# Interface substitutions in a minibinder against a glutathione-dependent peroxiredoxin

Target, a glutathione-dependent peroxiredoxin from Rhodobacterales: MKPGTMIPQTPVQQLDAGEVRQINLAEFSKNKTVMLVSVPGAFTPTCNDDHVPAYIAQSQEILDKGVDDIVILSASDFFVTKAWSDHFQPPAGVQFMADGSQQFAAAAGQQLDLSEIGLGMRAQRYAAVLRDGKVEKIFIEPDATVVTGSGASEMQAHL

Starting minibinder, 65 residues: QLTPRQRAIAREVVRRYDESGGRANSIYLDEDPELADLPYPLARFARRTLRAIDRDPALRERLRQ

The two are predicted to dock like this:
């Protein structure tokens, strides 16, 4: 994924009211501005304690700057991701989606193999501003264990 | 000050909110048979209205009328 390119058409999932929704993020982003936040996995320390809380805390500011949806994309399965979403009780406009099959991360070239430490195949940490499904701005963390340019404040500055 | 079309859309958004039991993130405006094909300015208005009523019960009640 890089500026000027369309995001993958591969499905991601969301568990809602006991049913699994299959979501094409490119179609979901049609006619919208979307802040896409990719994290290595639900409940992991940096994701849970730093990256995602900042987006939730700043969500109203981000949405007020013309972002239509904030999407937290987790490499965990949709059952784990749903429980993680419930943990945060996110406000309207902040949505959690699951890439548990790695189809989106693989097509985006953003897989992160953490099998050596027992986490399996995950996704890189990044944030992107999408306009009509096209990447306008993206910051991919060189070190997936820290939040720098993909943080809520840093991405907000480019809105 | 809402136009008549905006007011009609706002009432529909409040109705979906009430039908969902106040679960704003379970309302899929892009898939709604009456709201999915709105022109971009009205689609944006519908999304902004949903967010506003989720955080402001008094606004939700005023728009219900």
């Amino acid at each position: 994924m890089k500026p000027g390119t369309m995001i993958p058409q591969t499905p991601v999932q969301q568990l809602d009211a006991g049913e699994v929704r299959q979501i094409n993020l490119a179609e979901f982003s049609k006619n919208k501005t979307v802040m896409l936040v990719s994290v290595p996995g639900a409940f992991t320390p940096t994701c849970n304690d730093d990256h995602v809380p900042a987006y939730i805390a700043q969500s109203q500011e981000i949405l007020d700057k013309g972002v239509d949806d904030i999407v937290i994309l987790s490499a965990s399965d949709f059952f784990v991701t749903k429980a993680w979403s419930d943990h945060f009780q996110p406000p309207a406009g902040v949505q959690f989606m699951a890439d548990g099959s790695q189809q989106f991360a693989a097509a985006a070239g953003q897989q992160l193999d953490l099998s050596e430490i027992g986490l399996g195949m995950r996704a890189q940490r990044y944030a992107a501003v999408l306009r009509d499904g096209k990447v306008e701005k993206i910051f991919i963390e060189p070190d997936a264990t820290v939040v720098t340019g993909s943080g809520a404040s840093e991405m907000q500055a480019h809105l | 000050q809402l136009t008549p079309r905006q007011r009609a859309i706002a009432r529909e958004v409040v109705r979906r909110y009430d039908e969902s039991g106040g679960r704003a993130n379970s309302i899929y405006l892009d898939e709604d048979p009456e709201l999915a094909d709105l022109p971009y300015p009205l689609a944006r208005f519908a999304r902004r209205t949903l967010r506003a009523i989720d955080r402001d019960p008094a606004l939700r009640e005023r728009l219900r009328q």

The site spanned strands, loops and helices of the target and was largely polar. It included charged residues (Asp16, Arg21, Lys32, Asp68), amides (Gln14, Asn31, Gln95) and some nonpolar surface (Phe28, Leu63, Ala92). The binder met it with helix 2, the preceding loop and helix 3. Below, residues belong to the binder unless labelled as the target's.

All structures and outcomes were computed predictions, and none was confirmed by experiment.

## Contacts around target Asp16 and Asp68

The first step, Ala24→Ile/Tyr28→Glu/Arg47→Gln, appeared to hurt predicted binding severely. Ala24 had rested on target Ala92, Tyr28 had hydrogen-bonded to target Asp16, and Arg47 had formed a salt bridge with target Asp68. The variant could not be placed reliably, and no single substitution could be blamed.

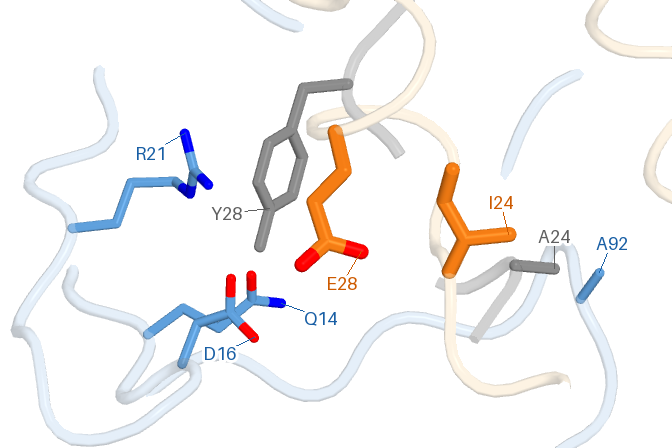
Tyr28→Glu and Ala24→Ile near target Asp16, Arg21 and Ala92, with old side chains gray, new ones orange and target residues blue. These views use one predicted model apiece and draw its polar contacts as dashes; only those that persist from model to model count as bonds in the text.

With Arg47→Met alone, predicted binding weakened sharply. From helix 3, the arginine had lain against target Lys32 and Asp68 while pairing with the latter's charge. Methionine is long but neutral, so the loss of a dependable pose suggested that packing alone was insufficient.

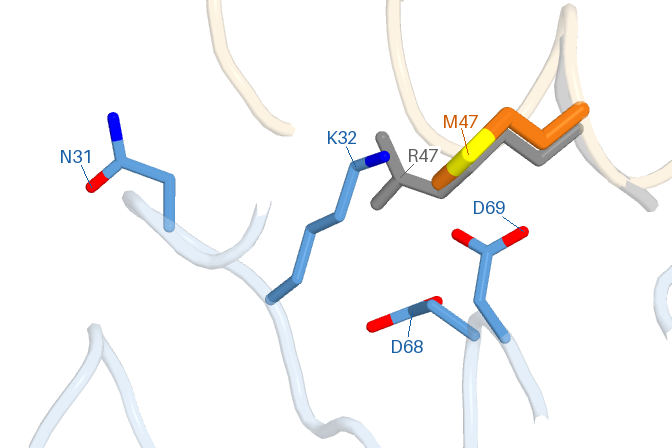
Arg47→Met beside target Asn31, Lys32, Asp68 and Asp69.

When Arg47→Glu was made instead, computed binding again fell steeply. No trustworthy complex emerged. Like methionine, glutamate could not supply the positive charge, and target Asp68 may also have repelled it.

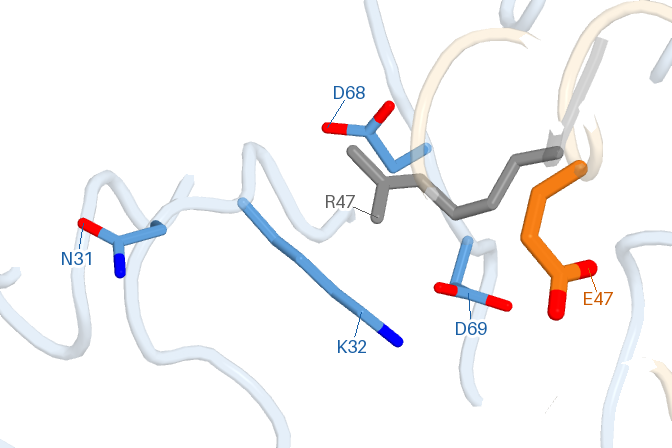
Arg47→Glu beside target Lys32, Asp68 and Asp69.

Tyr28→Val/Arg48→Gln/Arg55→Leu seemed to do great harm to modelled binding. Valine lacked the hydroxyl that had reached target Asp16. In helix 3, Arg48 had grazed target Leu63 and Asp64, and Arg55 had leaned on target Gln60. The new pose was uncertain, and the effects could not be separated.

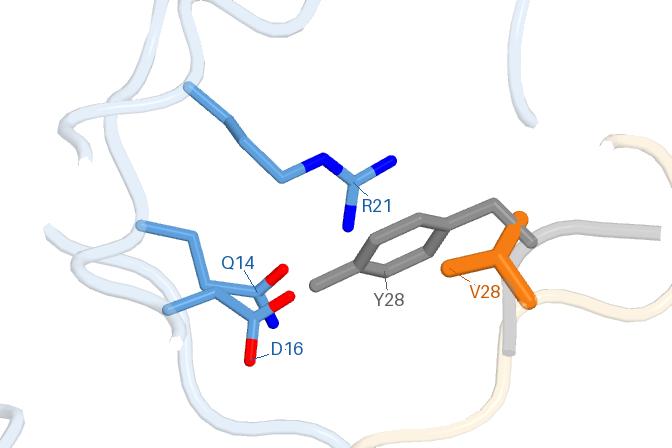
Tyr28→Val near target Gln14, Asp16 and Arg21.

With Arg23→Trp, predicted binding weakened. This loop arginine had formed a salt bridge with target Asp16. A bulky, neutral indole cannot replace that pairing, which may explain why the binder found no clear placement.

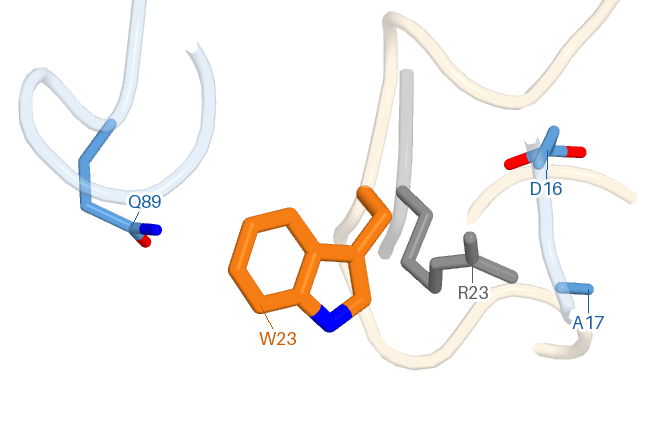
Arg23→Trp near target Asp16, Ala17 and Gln89.

Making Tyr28→Asp lowered expected binding. Besides bonding to target Asp16, this helix 2 tyrosine had packed against target Arg21. The variant's geometry was unresolved, but a short carboxylate probably offered neither the reach nor the hydrogen-bond donor. The starting sequence remained the working design.

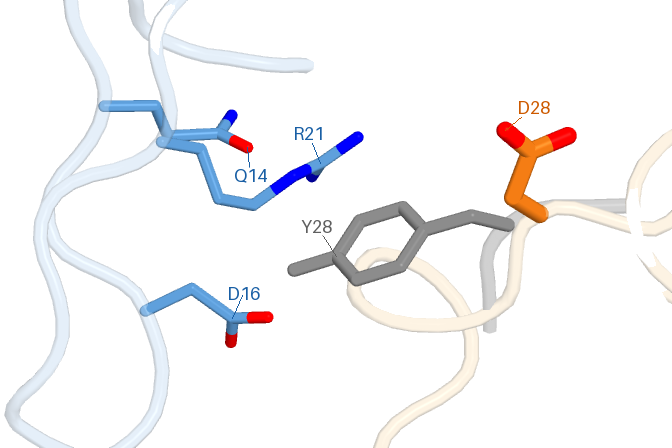
Tyr28→Asp near target Gln14, Asp16 and Arg21.

## Contacts around target Asn31 and Gln95

Tyr40→Arg appeared to help predicted binding and entered the working design. The arginine, in helix 3, lay against target Asn31 as the tyrosine had, so local contacts did not explain the gain. Elsewhere, Asn25 exchanged hydrogen bonds to the target backbone at Pro91, Gly93 and Val94 for bonds to target Gln14 and Gln95. Ser26 also gained one to target Asp69, and this rearrangement may have contributed.

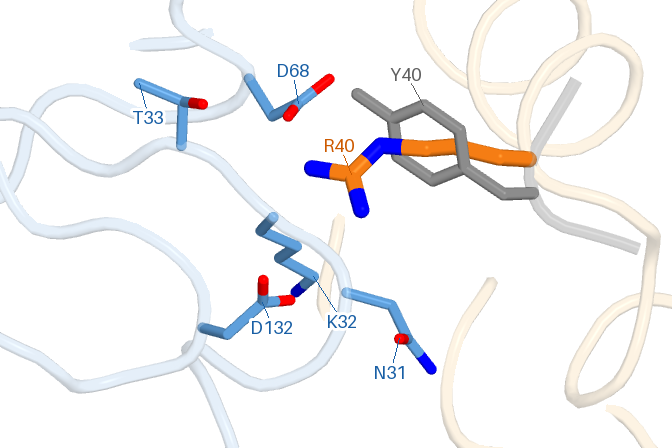
Tyr40→Arg among target Asn31, Lys32, Asp68 and Asp132.

With Asn25→His, computed binding weakened greatly, and the substitution was set aside. The loop asparagine had linked target Gln14 and Gln95. The variant gave no reliable structure from which to read a cause.

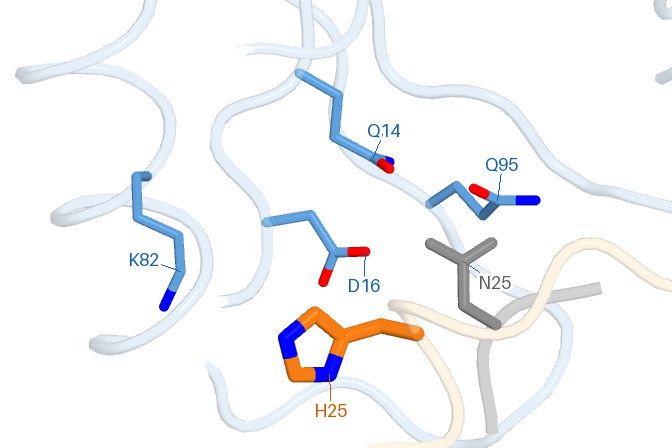
Asn25→His, laid onto the earlier design's pose, near target Gln14, Asp16 and Gln95.

When Ile27→Ala/Arg44→Phe/Arg55→Gln was introduced, predicted binding dropped steeply. Ile27 had nestled against target Arg21, Ile23 and Phe28, Arg44 had paired with target Asp68, and Arg55 had only brushed target Gln60. Lost packing, lost charge or both could have left the pose undefined.

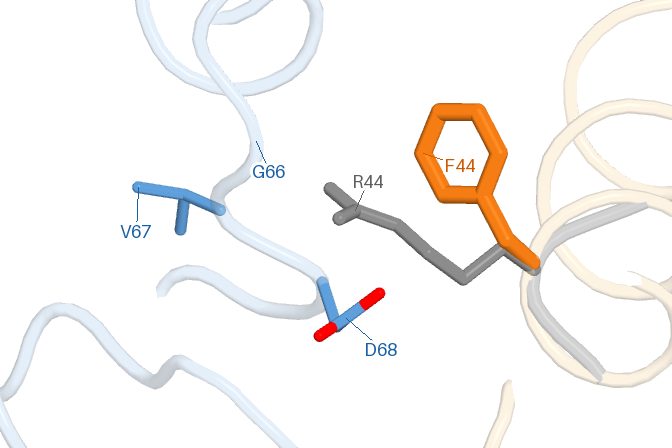
Arg44→Phe, laid onto the earlier design's pose, beside target Gly66, Val67 and Asp68.

Ser26→Arg seemed to hurt modelled binding badly. The serine had hydrogen-bonded to target Asp69 and Gln95. Although arginine might complement the aspartate's charge, no convincing complex formed, perhaps because the position had room only for a small side chain.

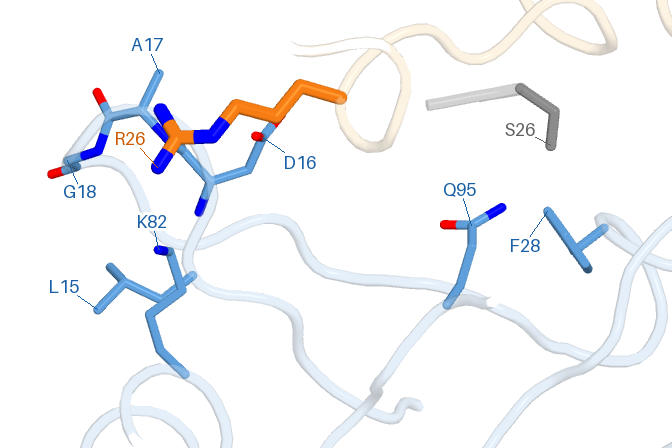
Ser26→Arg, laid onto the earlier design's pose, near target Asp16, Phe28, Lys82 and Gln95.

## Helix 2 and its neighbouring loops

With Ile27→Tyr/Glu31→Arg/Arg40→His, predicted binding weakened sharply. The step put a larger ring at position 27, reversed the charge that had paired Glu31 with target Arg21, and replaced the arginine on target Asn31. Crowding and repulsion were both plausible, but the placement was too uncertain to tell.

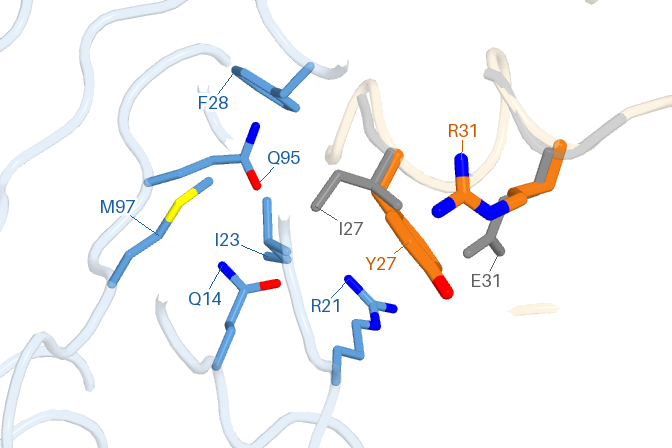
Ile27→Tyr and Glu31→Arg near target Arg21, Ile23 and Phe28.

Making Asp30→Val sent computed binding far down. The salt bridge with target Lys32 disappeared, and valine found no lasting contact. Asn25 lost its bonds to target Gln14 and Gln95, Ser26 switched from target Asp69 to target Asp16, and Arg23 approached the like charge of target Lys82. The bridge therefore seemed to help hold helix 2 in register.

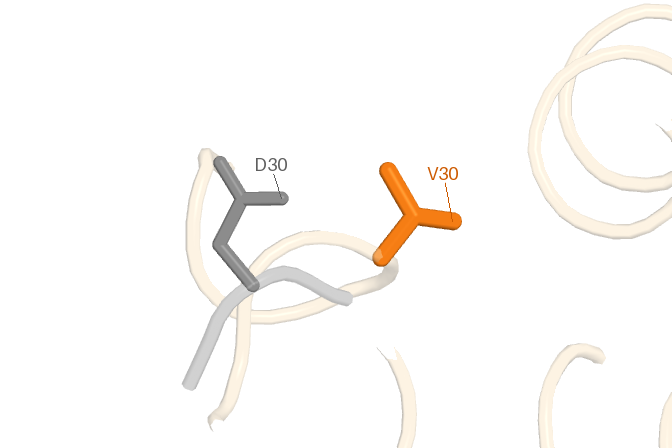
Asp30→Val, with the old binder laid onto the new pose and no target residue close enough to draw.

Ala24→Leu/Tyr28→Leu/Arg40→Ala appeared to hurt predicted binding. Positions 24 and 40 lost their respective contacts with target Ala92 and Asn31, while Leu28 merely skimmed target Asp16 and Arg21 without a hydrogen bond. New contacts, including Leu50 against target Ala92, evidently did not compensate.

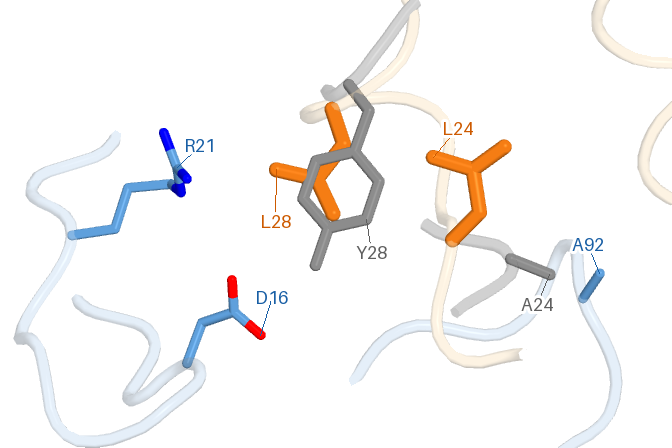
Tyr28→Leu and Ala24→Leu near target Asp16, Arg21 and Ala92.

With Glu12→Arg/Ser20→Asn/Asn25→His, predicted binding improved, and all three joined the working design. His25 kept the hydrogen bonds to target Gln14 and Gln95 and added packing against both, although Ala24 eased off target Ala92 and Ser26 lost its bond to target Gln95. Positions 12 and 20, in helix 1, had no persistent target contact before or after. Because histidine alone had fared so poorly, one or both apparently altered its effect, in a way the contacts did not reveal.

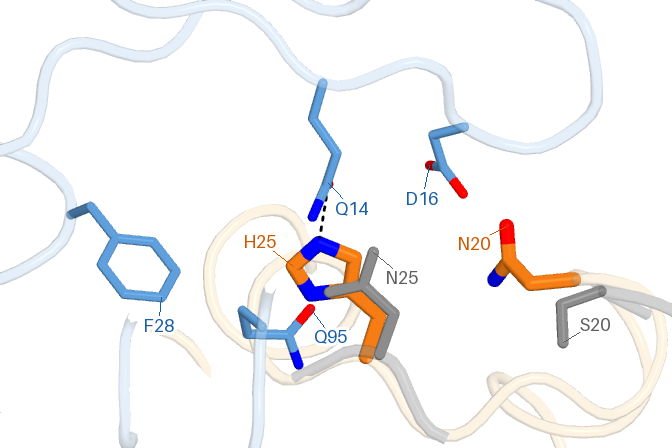
Asn25→His and Ser20→Asn with target Gln14, Asp16, Phe28 and Gln95.

When Ile27→Gln was made, modelled binding rose, and the substitution was kept. Glutamine gave up packing against target Arg21 and Ile23 but stayed on target Phe28. It also hydrogen-bonded to target Gln14 and Gln95, while His25 released target Gln14. Its methylenes and terminal amide probably suited this mixed surface better than a purely nonpolar side chain.

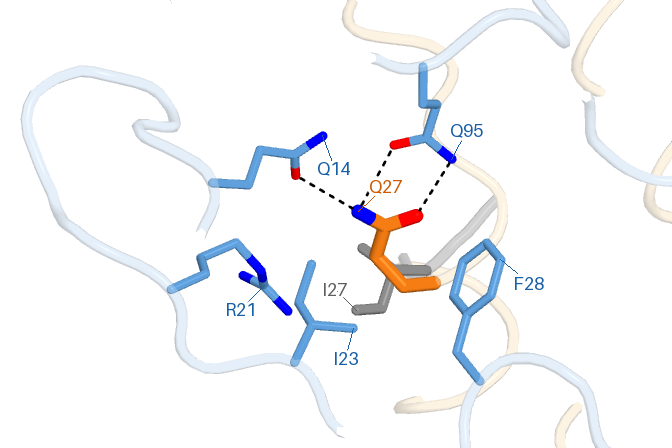
Ile27→Gln among target Gln14, Arg21, Ile23, Phe28 and Gln95.

Ser26→Ala/Leu38→Phe/Asp54→Ile seemed to damage expected binding heavily. Alanine removed the hydroxyl that by now bonded to target Lys32 and Asp69. Leu38 had made only glancing contact with target Asn31, and Asp54 had sat against target Ala92. The lost hydroxyl was a plausible cause of the unresolved pose, but it was not tested alone.

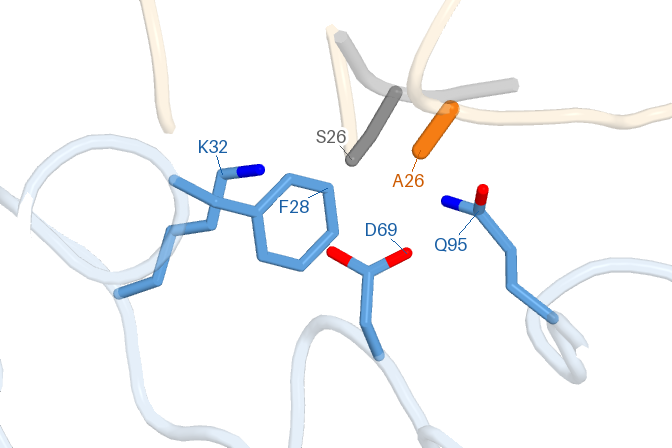
Ser26→Ala near target Phe28, Lys32, Asp69 and Gln95.

With Ala24→Arg/Gln27→Glu/Asp30→Glu, predicted binding weakened, and the working design stood. In a shifted pose, Arg24 hydrogen-bonded to target Gln89 and the backbone of target Pro90, and Glu27 paired with target Arg21. Glu30 retained the bridge to target Lys32 but approached the like charge of target Asp69. Meanwhile Ser26, Tyr28 and Glu31 lost their bonds to target Lys32, Asp16 and Arg21, respectively. These costs apparently outweighed the new contacts.

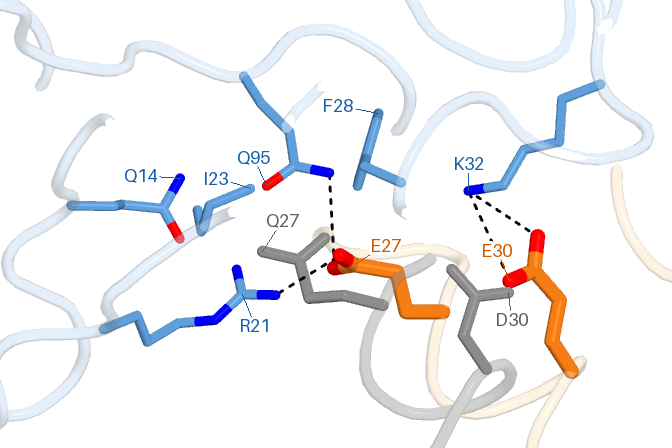
Gln27→Glu and Asp30→Glu near target Arg21, Phe28, Lys32 and Gln95.

## The interface as a whole

The best design overall was: QLTPRQRAIARRVVRRYDENGGRAHSQYLDEDPELADLPRPLARFARRTLRAIDRDPALRERLRQ

It carried Glu12→Arg/Ser20→Asn/Asn25→His/Ile27→Gln/Tyr40→Arg. Its interface was modelled with confidence, and its predicted binding was far better than that of the starting design.

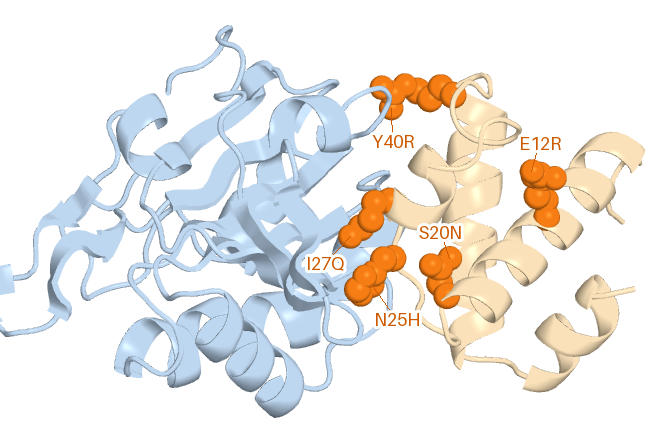
The final complex, with the target pale blue, the binder pale orange and side chains that differ from the start as orange spheres.

The predictions favored a binder that matched the target's charges residue by residue. Single substitutions supported Arg47 against target Asp68, Asp30 against target Lys32, and both Arg23 and the long hydrogen-bond donor Tyr28 against target Asp16. Arginine was also preferred to tyrosine at position 40, where it touched target Asn31 and, in the final complex, paired with target Asp132. Glu31 bridged to target Arg21, Arg51 packed against target Leu63 and Ala92, and Asp54 also met that alanine, though none of these was tested individually.

Around target Gln95, the predictions favored polar side chains of suitable size: a small serine at 26, a glutamine that both packed and hydrogen-bonded at 27, and histidine at 25 only alongside the helix 1 substitutions. They disfavored neutralizing or reversing salt-bridge partners, shortening Tyr28, enlarging Ser26, and gaining new contacts at the expense of the polar network along helix 2.